A minibinder for a PD-(D/E)XK nuclease superfamily protein

A tryptophan marked one edge of a leucine- and valine-rich site on the target, a PD-(D/E)XK nuclease superfamily protein from Actinokineospora terrae. All structures and binding effects described here were computed rather than measured.

Target sequence: MGSPVEWSLRRDTLKNAFDPLVRPILAAQPFRYYDEASMVRHLERVLANAGIPTTREARLRIFGRIDLRTTGRWPVGIEVKARDNGRYAIEQQLACYARSGLLHGLILVTAVERHLRLGDIGLGLAFLVVHLSGAVRAPTLATRL

Starting binder, 63 residues: MRYAVLLRFRGGATLLFPASSLEDPEAFAEYLLSRDESIVRVTLIEDDDDDRRVLLEVERRNA

A model of the two together, with the target as the first chain:
Amino acid sequence: MGSPVEWSLRRDTLKNAFDPLVRPILAAQPFRYYDEASMVRHLERVLANAGIPTTREARLRIFGRIDLRTTGRWPVGIEVKARDNGRYAIEQQLACYARSGLLHGLILVTAVERHLRLGDIGLGLAFLVVHLSGAVRAPTLATRL
Amino acid sequence: MRYAVLLRFRGGATLLFPASSLEDPEAFAEYLLSRDESIVRVTLIEDDDDDRRVLLEVERRNA
């Protein structure tokens, strides 16, 4: 197997998801955050500055809410993890989002290196993991009152 | 049998994307390196449950 059509679909996934979405994320490193919500807001701003509007806490019908979803014809869902809550939980969450049928791709943006072992979890859509090894938990500005 | 691609970037970030098949993994790795100067290493792996095996690893040699 491995026909030109199959290889082309993977290249189109890289072009459609990687180049426009992942590159701004990589360019914005290091990510500083004090909690997961602040990491999501930072990511939303990075994408907006790159010309990619998103919906925060986007509803996927009964399948839950994903941290960010891109708008337009080819919606990509983006889930953010600042902490490791166990492999089973994240796999269930991603599978749930994929079953909604409302996404053309999923990106996990994570500070947790172990998420690089998720592999092919059978989501049925394009899936990428971005591990930000330089993400730094910073003291909140509130501690400077 | 499942495959994954790991891309190590200048700056330390790692991108993983899974794949169901790989044809000509050496050409694919060279394609990725030629398309993006910020990629410093491409690792192609076969991921069978908890048994992960490296099929090919290519590093950029020029600094």

The binder's second strand lay alongside a target strand, with backbone hydrogen bonds joining binder T14 and L16 to target H131 and V129. Binder F28 and Y31 rested against the tryptophan, W7, and binder D36 formed a salt bridge with target R23.

(1) For predicted binding, G to N at position 11 was beneficial. The loop glycine had made no lasting contact, whereas asparagine hydrogen-bonded to the backbone of target L26 and, through its own backbone, to target Q29. The binder shifted, bringing its N11 and A13 against Q29 and probably anchoring the loop. This variant became the working design.

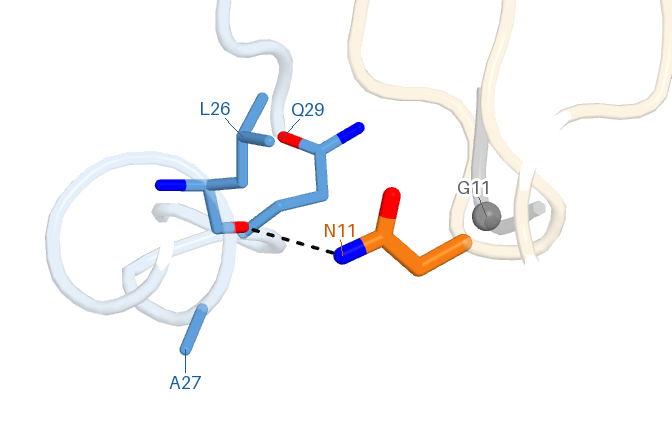
G to N at position 11, with the old residue gray, the new one orange, and target L26, A27 and Q29 blue. Throughout, dashed lines are the polar contacts of just the one model drawn; some don't hold up in repeat predictions, and the text doesn't count them.

(2) L to V at position 15 was evaluated, and the prediction was neutral. This second-strand leucine had touched target V22 and L128, and valine met target V130 in a shifted pose. One hydrophobic contact apparently compensated for the others, and L15 was kept.

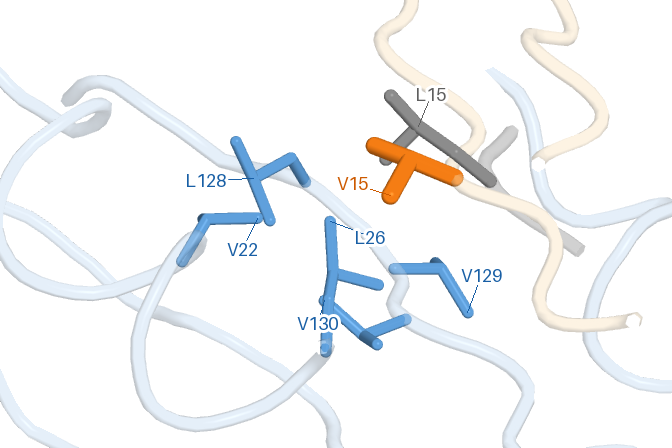
L to V at position 15, with target V22, L128 and V130.

(3) Predicted binding, given F to R at position 17, dropped sharply. The second-strand phenylalanine had rested on target L128, and the variant could not be placed reliably. A long, charged side chain probably suited that nonpolar surface poorly.

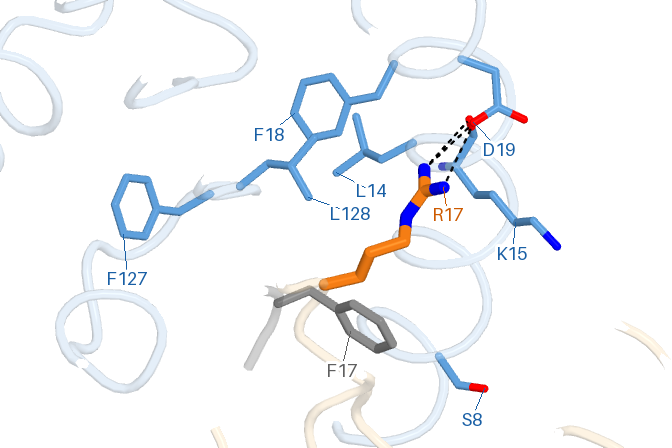
F to R at position 17, with target L14, F18 and L128.

(4) For modelled binding, R to A at position 52 was severely detrimental. From the fourth strand, arginine had lain against target R117 and hydrogen-bonded to the backbone of target L116 and R117. A methyl group cannot make such bonds, which may explain why no dependable pose emerged.

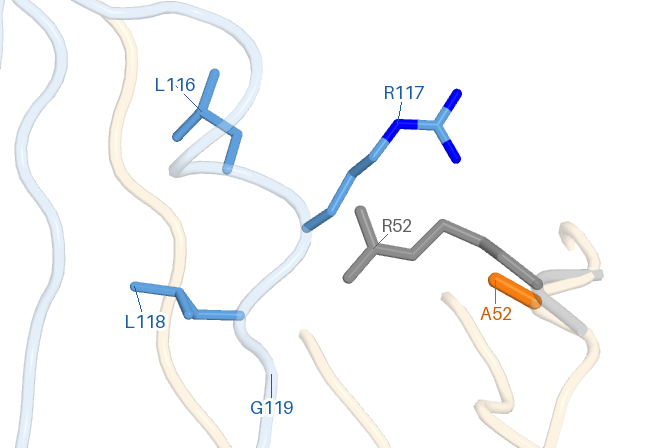
R to A at position 52, overlaid on the earlier pose, with target L116 and R117.

(5) A to T at position 13 and F to M at position 17 were evaluated together, and the prediction was strongly unfavorable. Along the second strand, threonine touched target L26 and hydrogen-bonded to Q29, while methionine kept target L128 and added L14. The binder moved, however, and its N11 lost hold of Q29. Neither substitution could be blamed alone.

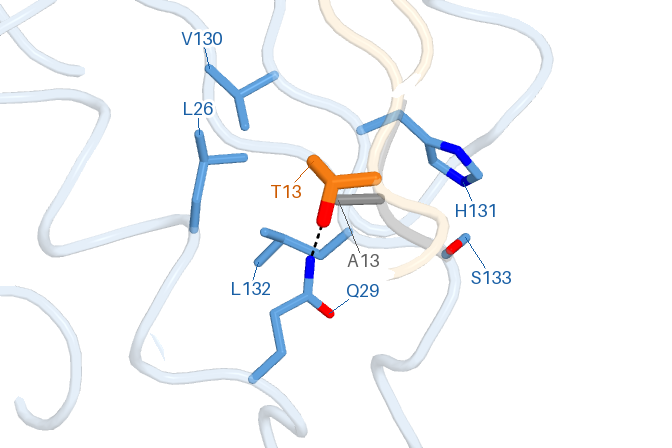
A to T at position 13, with target L26, Q29 and H131.

(6) Expected binding, given L to F at position 15, fell steeply, and no trustworthy pose remained. Since the smaller valine had been tolerated, the ring was probably too bulky for the space beside target V22 and L128.

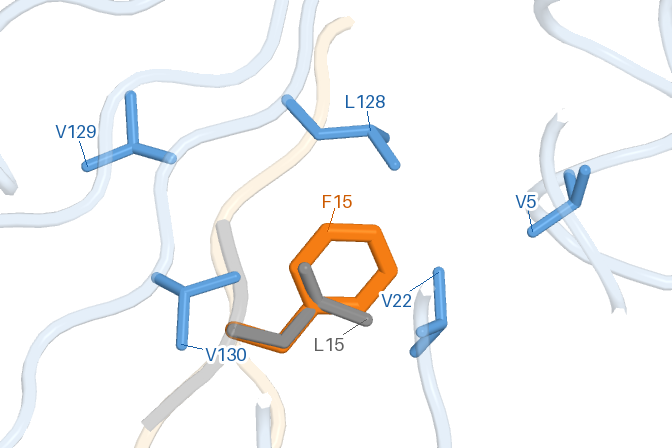
L to F at position 15, overlaid on the earlier pose, with target V22, L128 and V130.

(7) For computed binding, R to H at position 52 was detrimental. Histidine still leaned on target R117 but lost arginine's hydrogen bonds to the target backbone. The surviving contact may explain why it cost less than alanine.

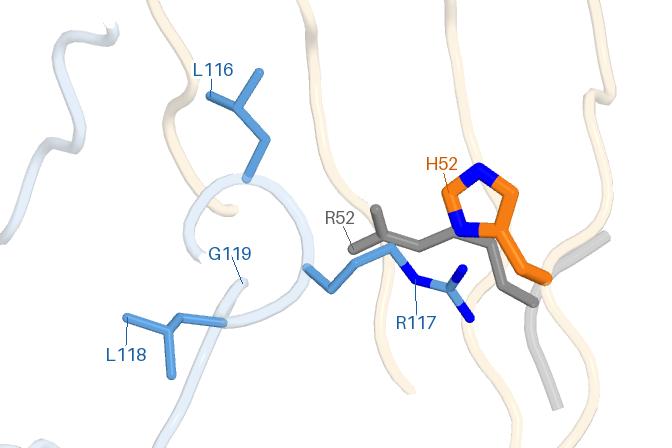
R to H at position 52, with target L116 and R117.

(8) N to H at position 11 was assessed, and the prediction was strongly unfavorable. Histidine only grazed target L26 and Q29, the asparagine's hydrogen bonds disappeared, and binder A13 left Q29. The ring seemingly could not reproduce the small amide's geometry.

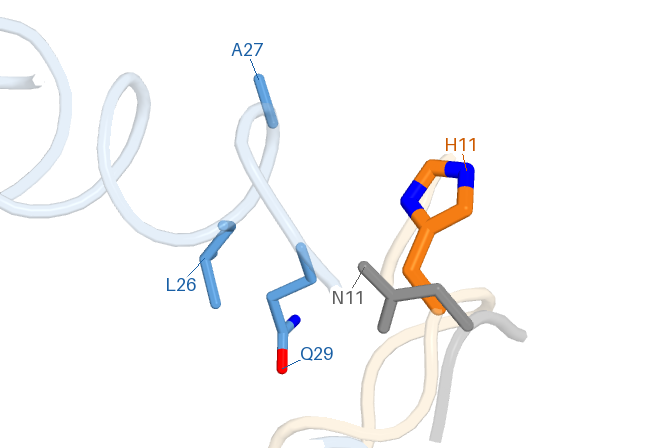
N to H at position 11, with target L26, A27 and Q29.

(9) Predicted binding, given L to F at position 16, dropped greatly. The strand's backbone bond to target V129 survived, but the side chain moved from target L116 and V129 to G119 and D120. Binder R52 also lost its hydrogen bond to target L116, suggesting that the ring had pushed the binder out of position.

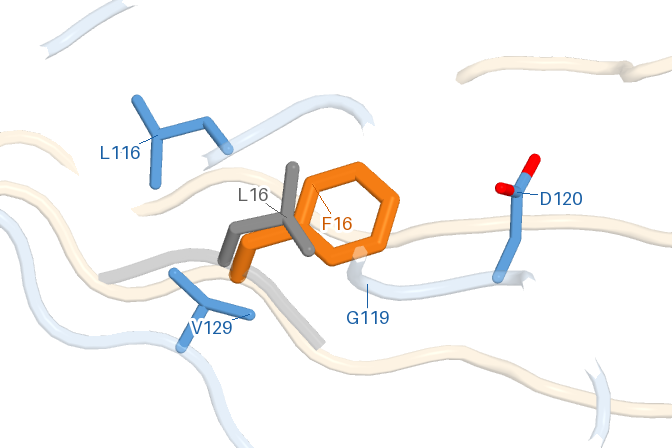
L to F at position 16, with target L116, G119, D120 and V129.

(10) For modelled binding, L to K at position 16 was beneficial. Lysine preserved the contact with target L116 and the backbone bond to V129, and added hydrogen bonds to the backbone of target L116 and L118. Its hydrocarbon stem probably stood in for leucine while its amine satisfied carbonyls at a helix end. Although binder R52 no longer lay against target R117, this variant became the working design.

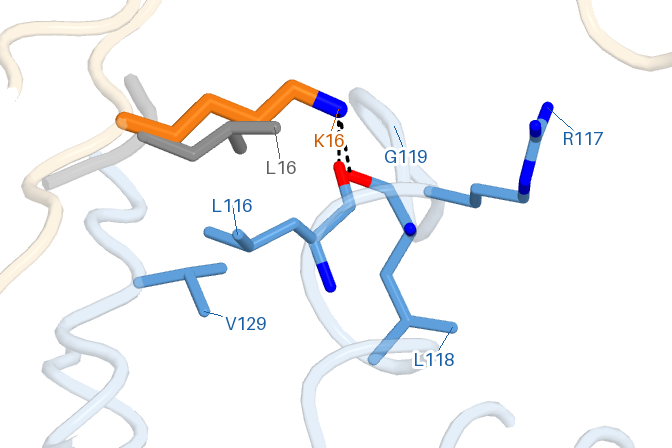
L to K at position 16, with target L116, L118 and V129.

(11) N to Q at position 11 was evaluated, and the prediction was unfavorable. Glutamine offered the same amide but lost the hydrogen bonds to target L26 and Q29, scarcely meeting either. The extra methylene apparently put the amide out of register.

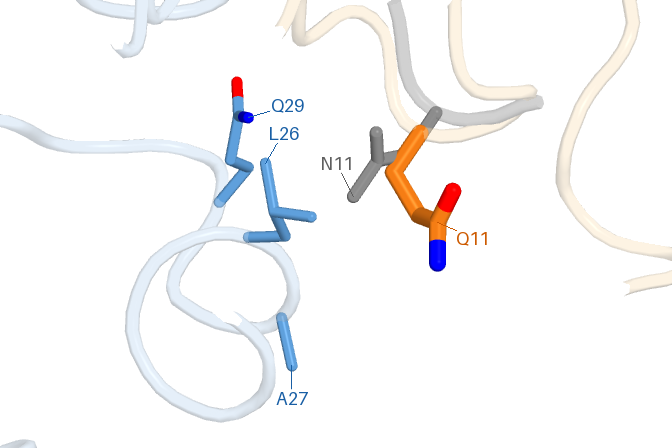
N to Q at position 11, with target L26, A27 and Q29.

(12) Expected binding, given P to K at position 18 and D to Y at position 36, fell sharply. The second-strand proline had only brushed target W7 and F127, while the loop aspartate had paired with target R23. Losing that salt bridge may have mattered, but the variant had no reliable pose and the two effects could not be separated.

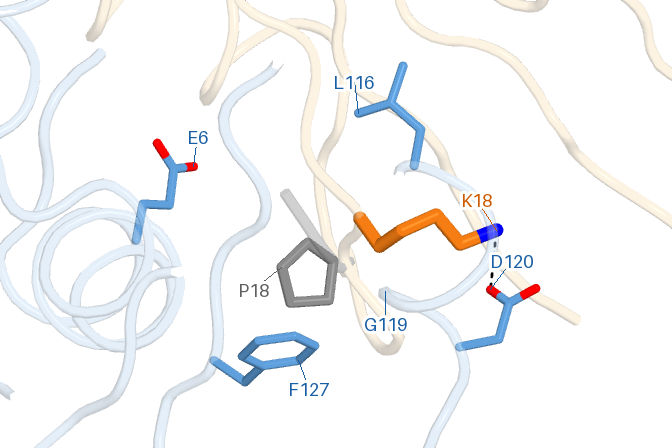
P to K at position 18, with target G119, D120 and F127.

(13) For predicted binding, F to Y at position 17 together with P to F at position 18 was beneficial. Both old residues had made only glancing contact in the working design. After a shift, tyrosine met target L14 and the new phenylalanine covered target G119, D120 and F127. Fuller packing at this end of the strand plausibly explained the joint gain, and both substitutions entered the working design.

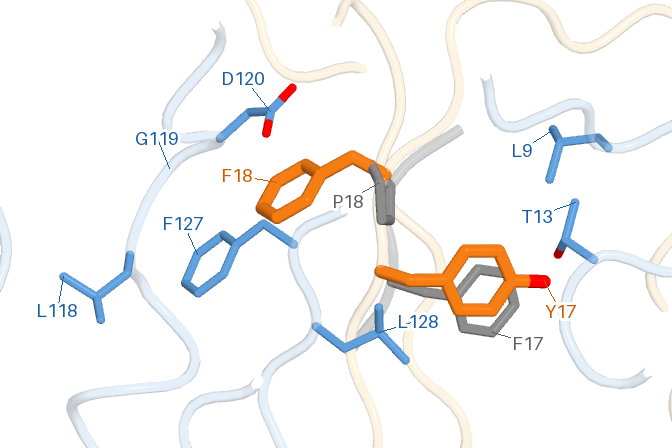
F to Y at position 17 and P to F at position 18, with target G119, D120, F127 and L128.

(14) Y to H at position 17 was assessed, and the prediction was neutral. Histidine exchanged target L14 for target N16 and L128, suggesting that the position accepted more than one kind of ring. Tyrosine was retained.

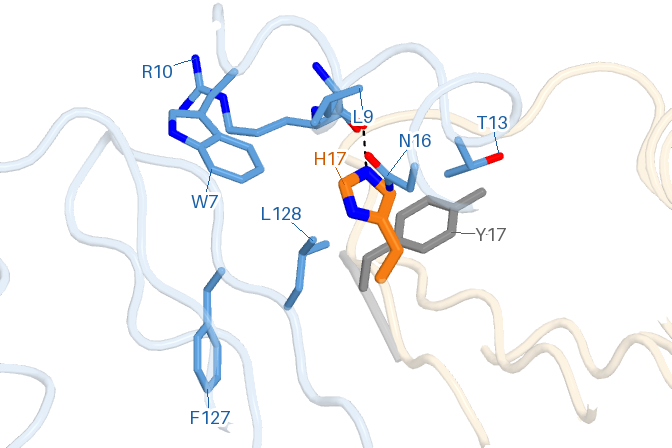
Y to H at position 17, with target T13, N16 and L128.

(15) Computed binding, given A to S at position 13, stayed about level. Alanine had simply rested on target Q29, whereas serine hydrogen-bonded to target Q29, H131 and S133. Binder N11 meanwhile lost bonds to target L26 and Q29 and found S133, so gains and losses may have cancelled. Alanine stayed.

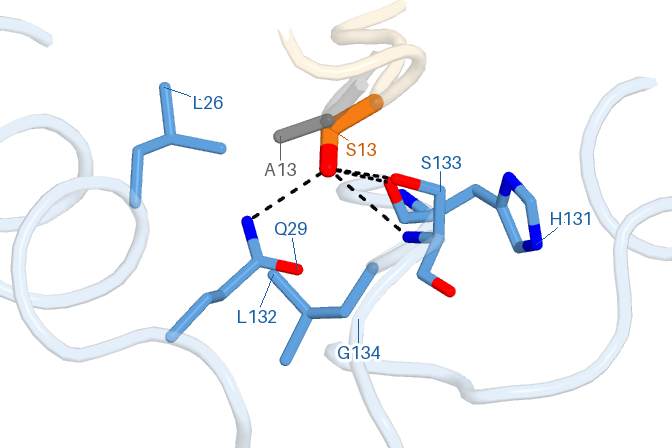
A to S at position 13, with target Q29, H131 and S133.

(16) For modelled binding, T to S at position 14 with A to Y at position 19 was neutral. Serine preserved threonine's contact with target L116 and its backbone bond to target H131. Farther along the strand, where alanine had made no stable contact, tyrosine merely skimmed target R11 and D12. Neither was adopted.

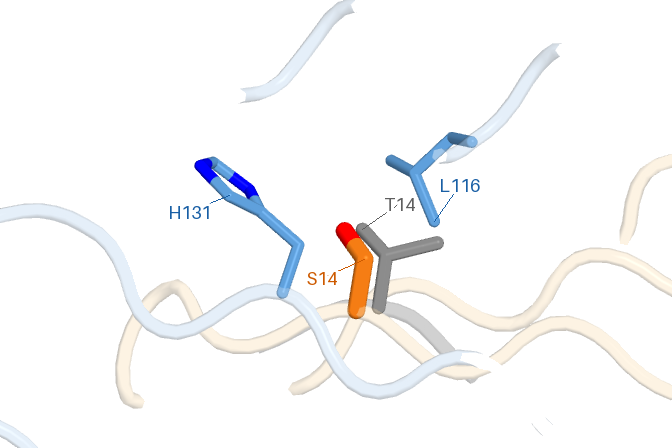
T to S at position 14, with target L116 and H131.

(17) L to Y at position 7 was evaluated, and the prediction was unfavorable. Neither residue at this first-strand position consistently touched the target. The pose shifted and binder F28 met target W7, but the contacts did not explain the decline.

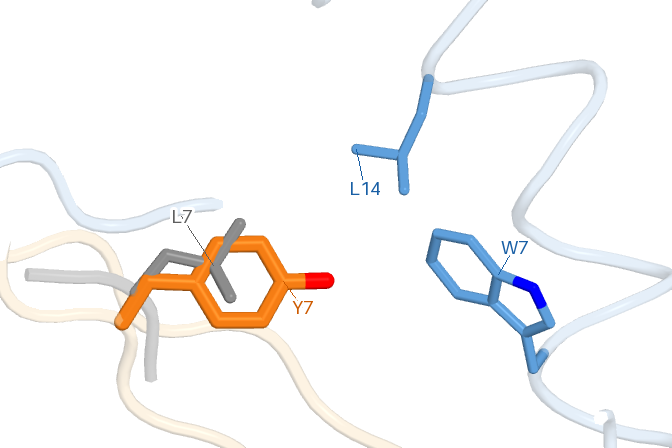
L to Y at position 7, with target W7 and L14.

(18) Predicted binding, given M to A at position 1 and A to V at position 13, stayed about level. The terminal alanine touched target D120, which methionine had hardly reached, and made a backbone hydrogen bond to it. Valine added target L26 to the Q29 contact. Perhaps offsetting these gains, binder N11 lost its backbone bond to Q29. The working design was unchanged.

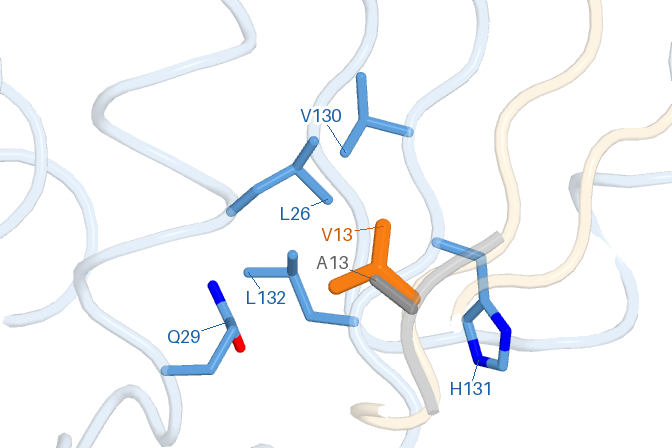
A to V at position 13, with target L26, Q29 and V130.

The best design was variant 13, which carried N11, K16, Y17 and F18. It was predicted to bind far better than the starting design, and its interface was modelled with confidence.

Final sequence: MRYAVLLRFRNGATLKYFASSLEDPEAFAEYLLSRDESIVRVTLIEDDDDDRRVLLEVERRNA

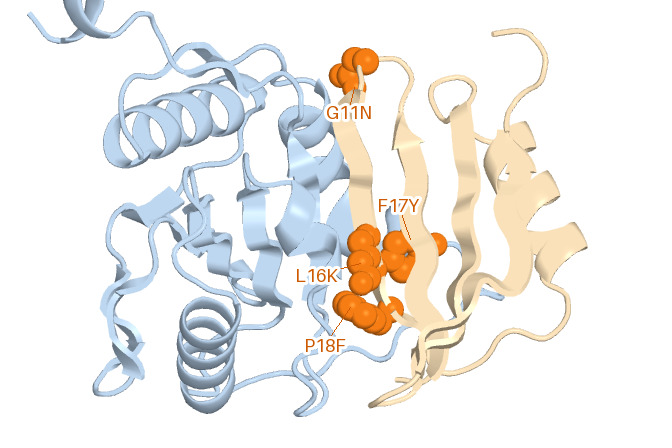
The final complex, with the target pale blue, the binder pale orange and the side chains that differ from the start as orange spheres.

The predictions favored a binder strand paired through positions 14 and 16 with target H131 and V129. Along it, they preferred a modest aliphatic side chain at 15, lysine at 16 to reach the target backbone, and rings at 17 and 18, whose benefit was seen only as a pair. Asparagine served best at 11, while 13 tolerated small alternatives. Aspartate at 36 retained its salt bridge to target R23, though it was never varied alone. Arginine was preferred at 52 when tested, although it made no steady contact in the final complex.

The predictions disfavored phenylalanine at 15 or 16, arginine at 17, tyrosine at 7, and histidine or glutamine at 11. Added hydrogen bonds brought no predicted gain when those of binder N11 were disturbed.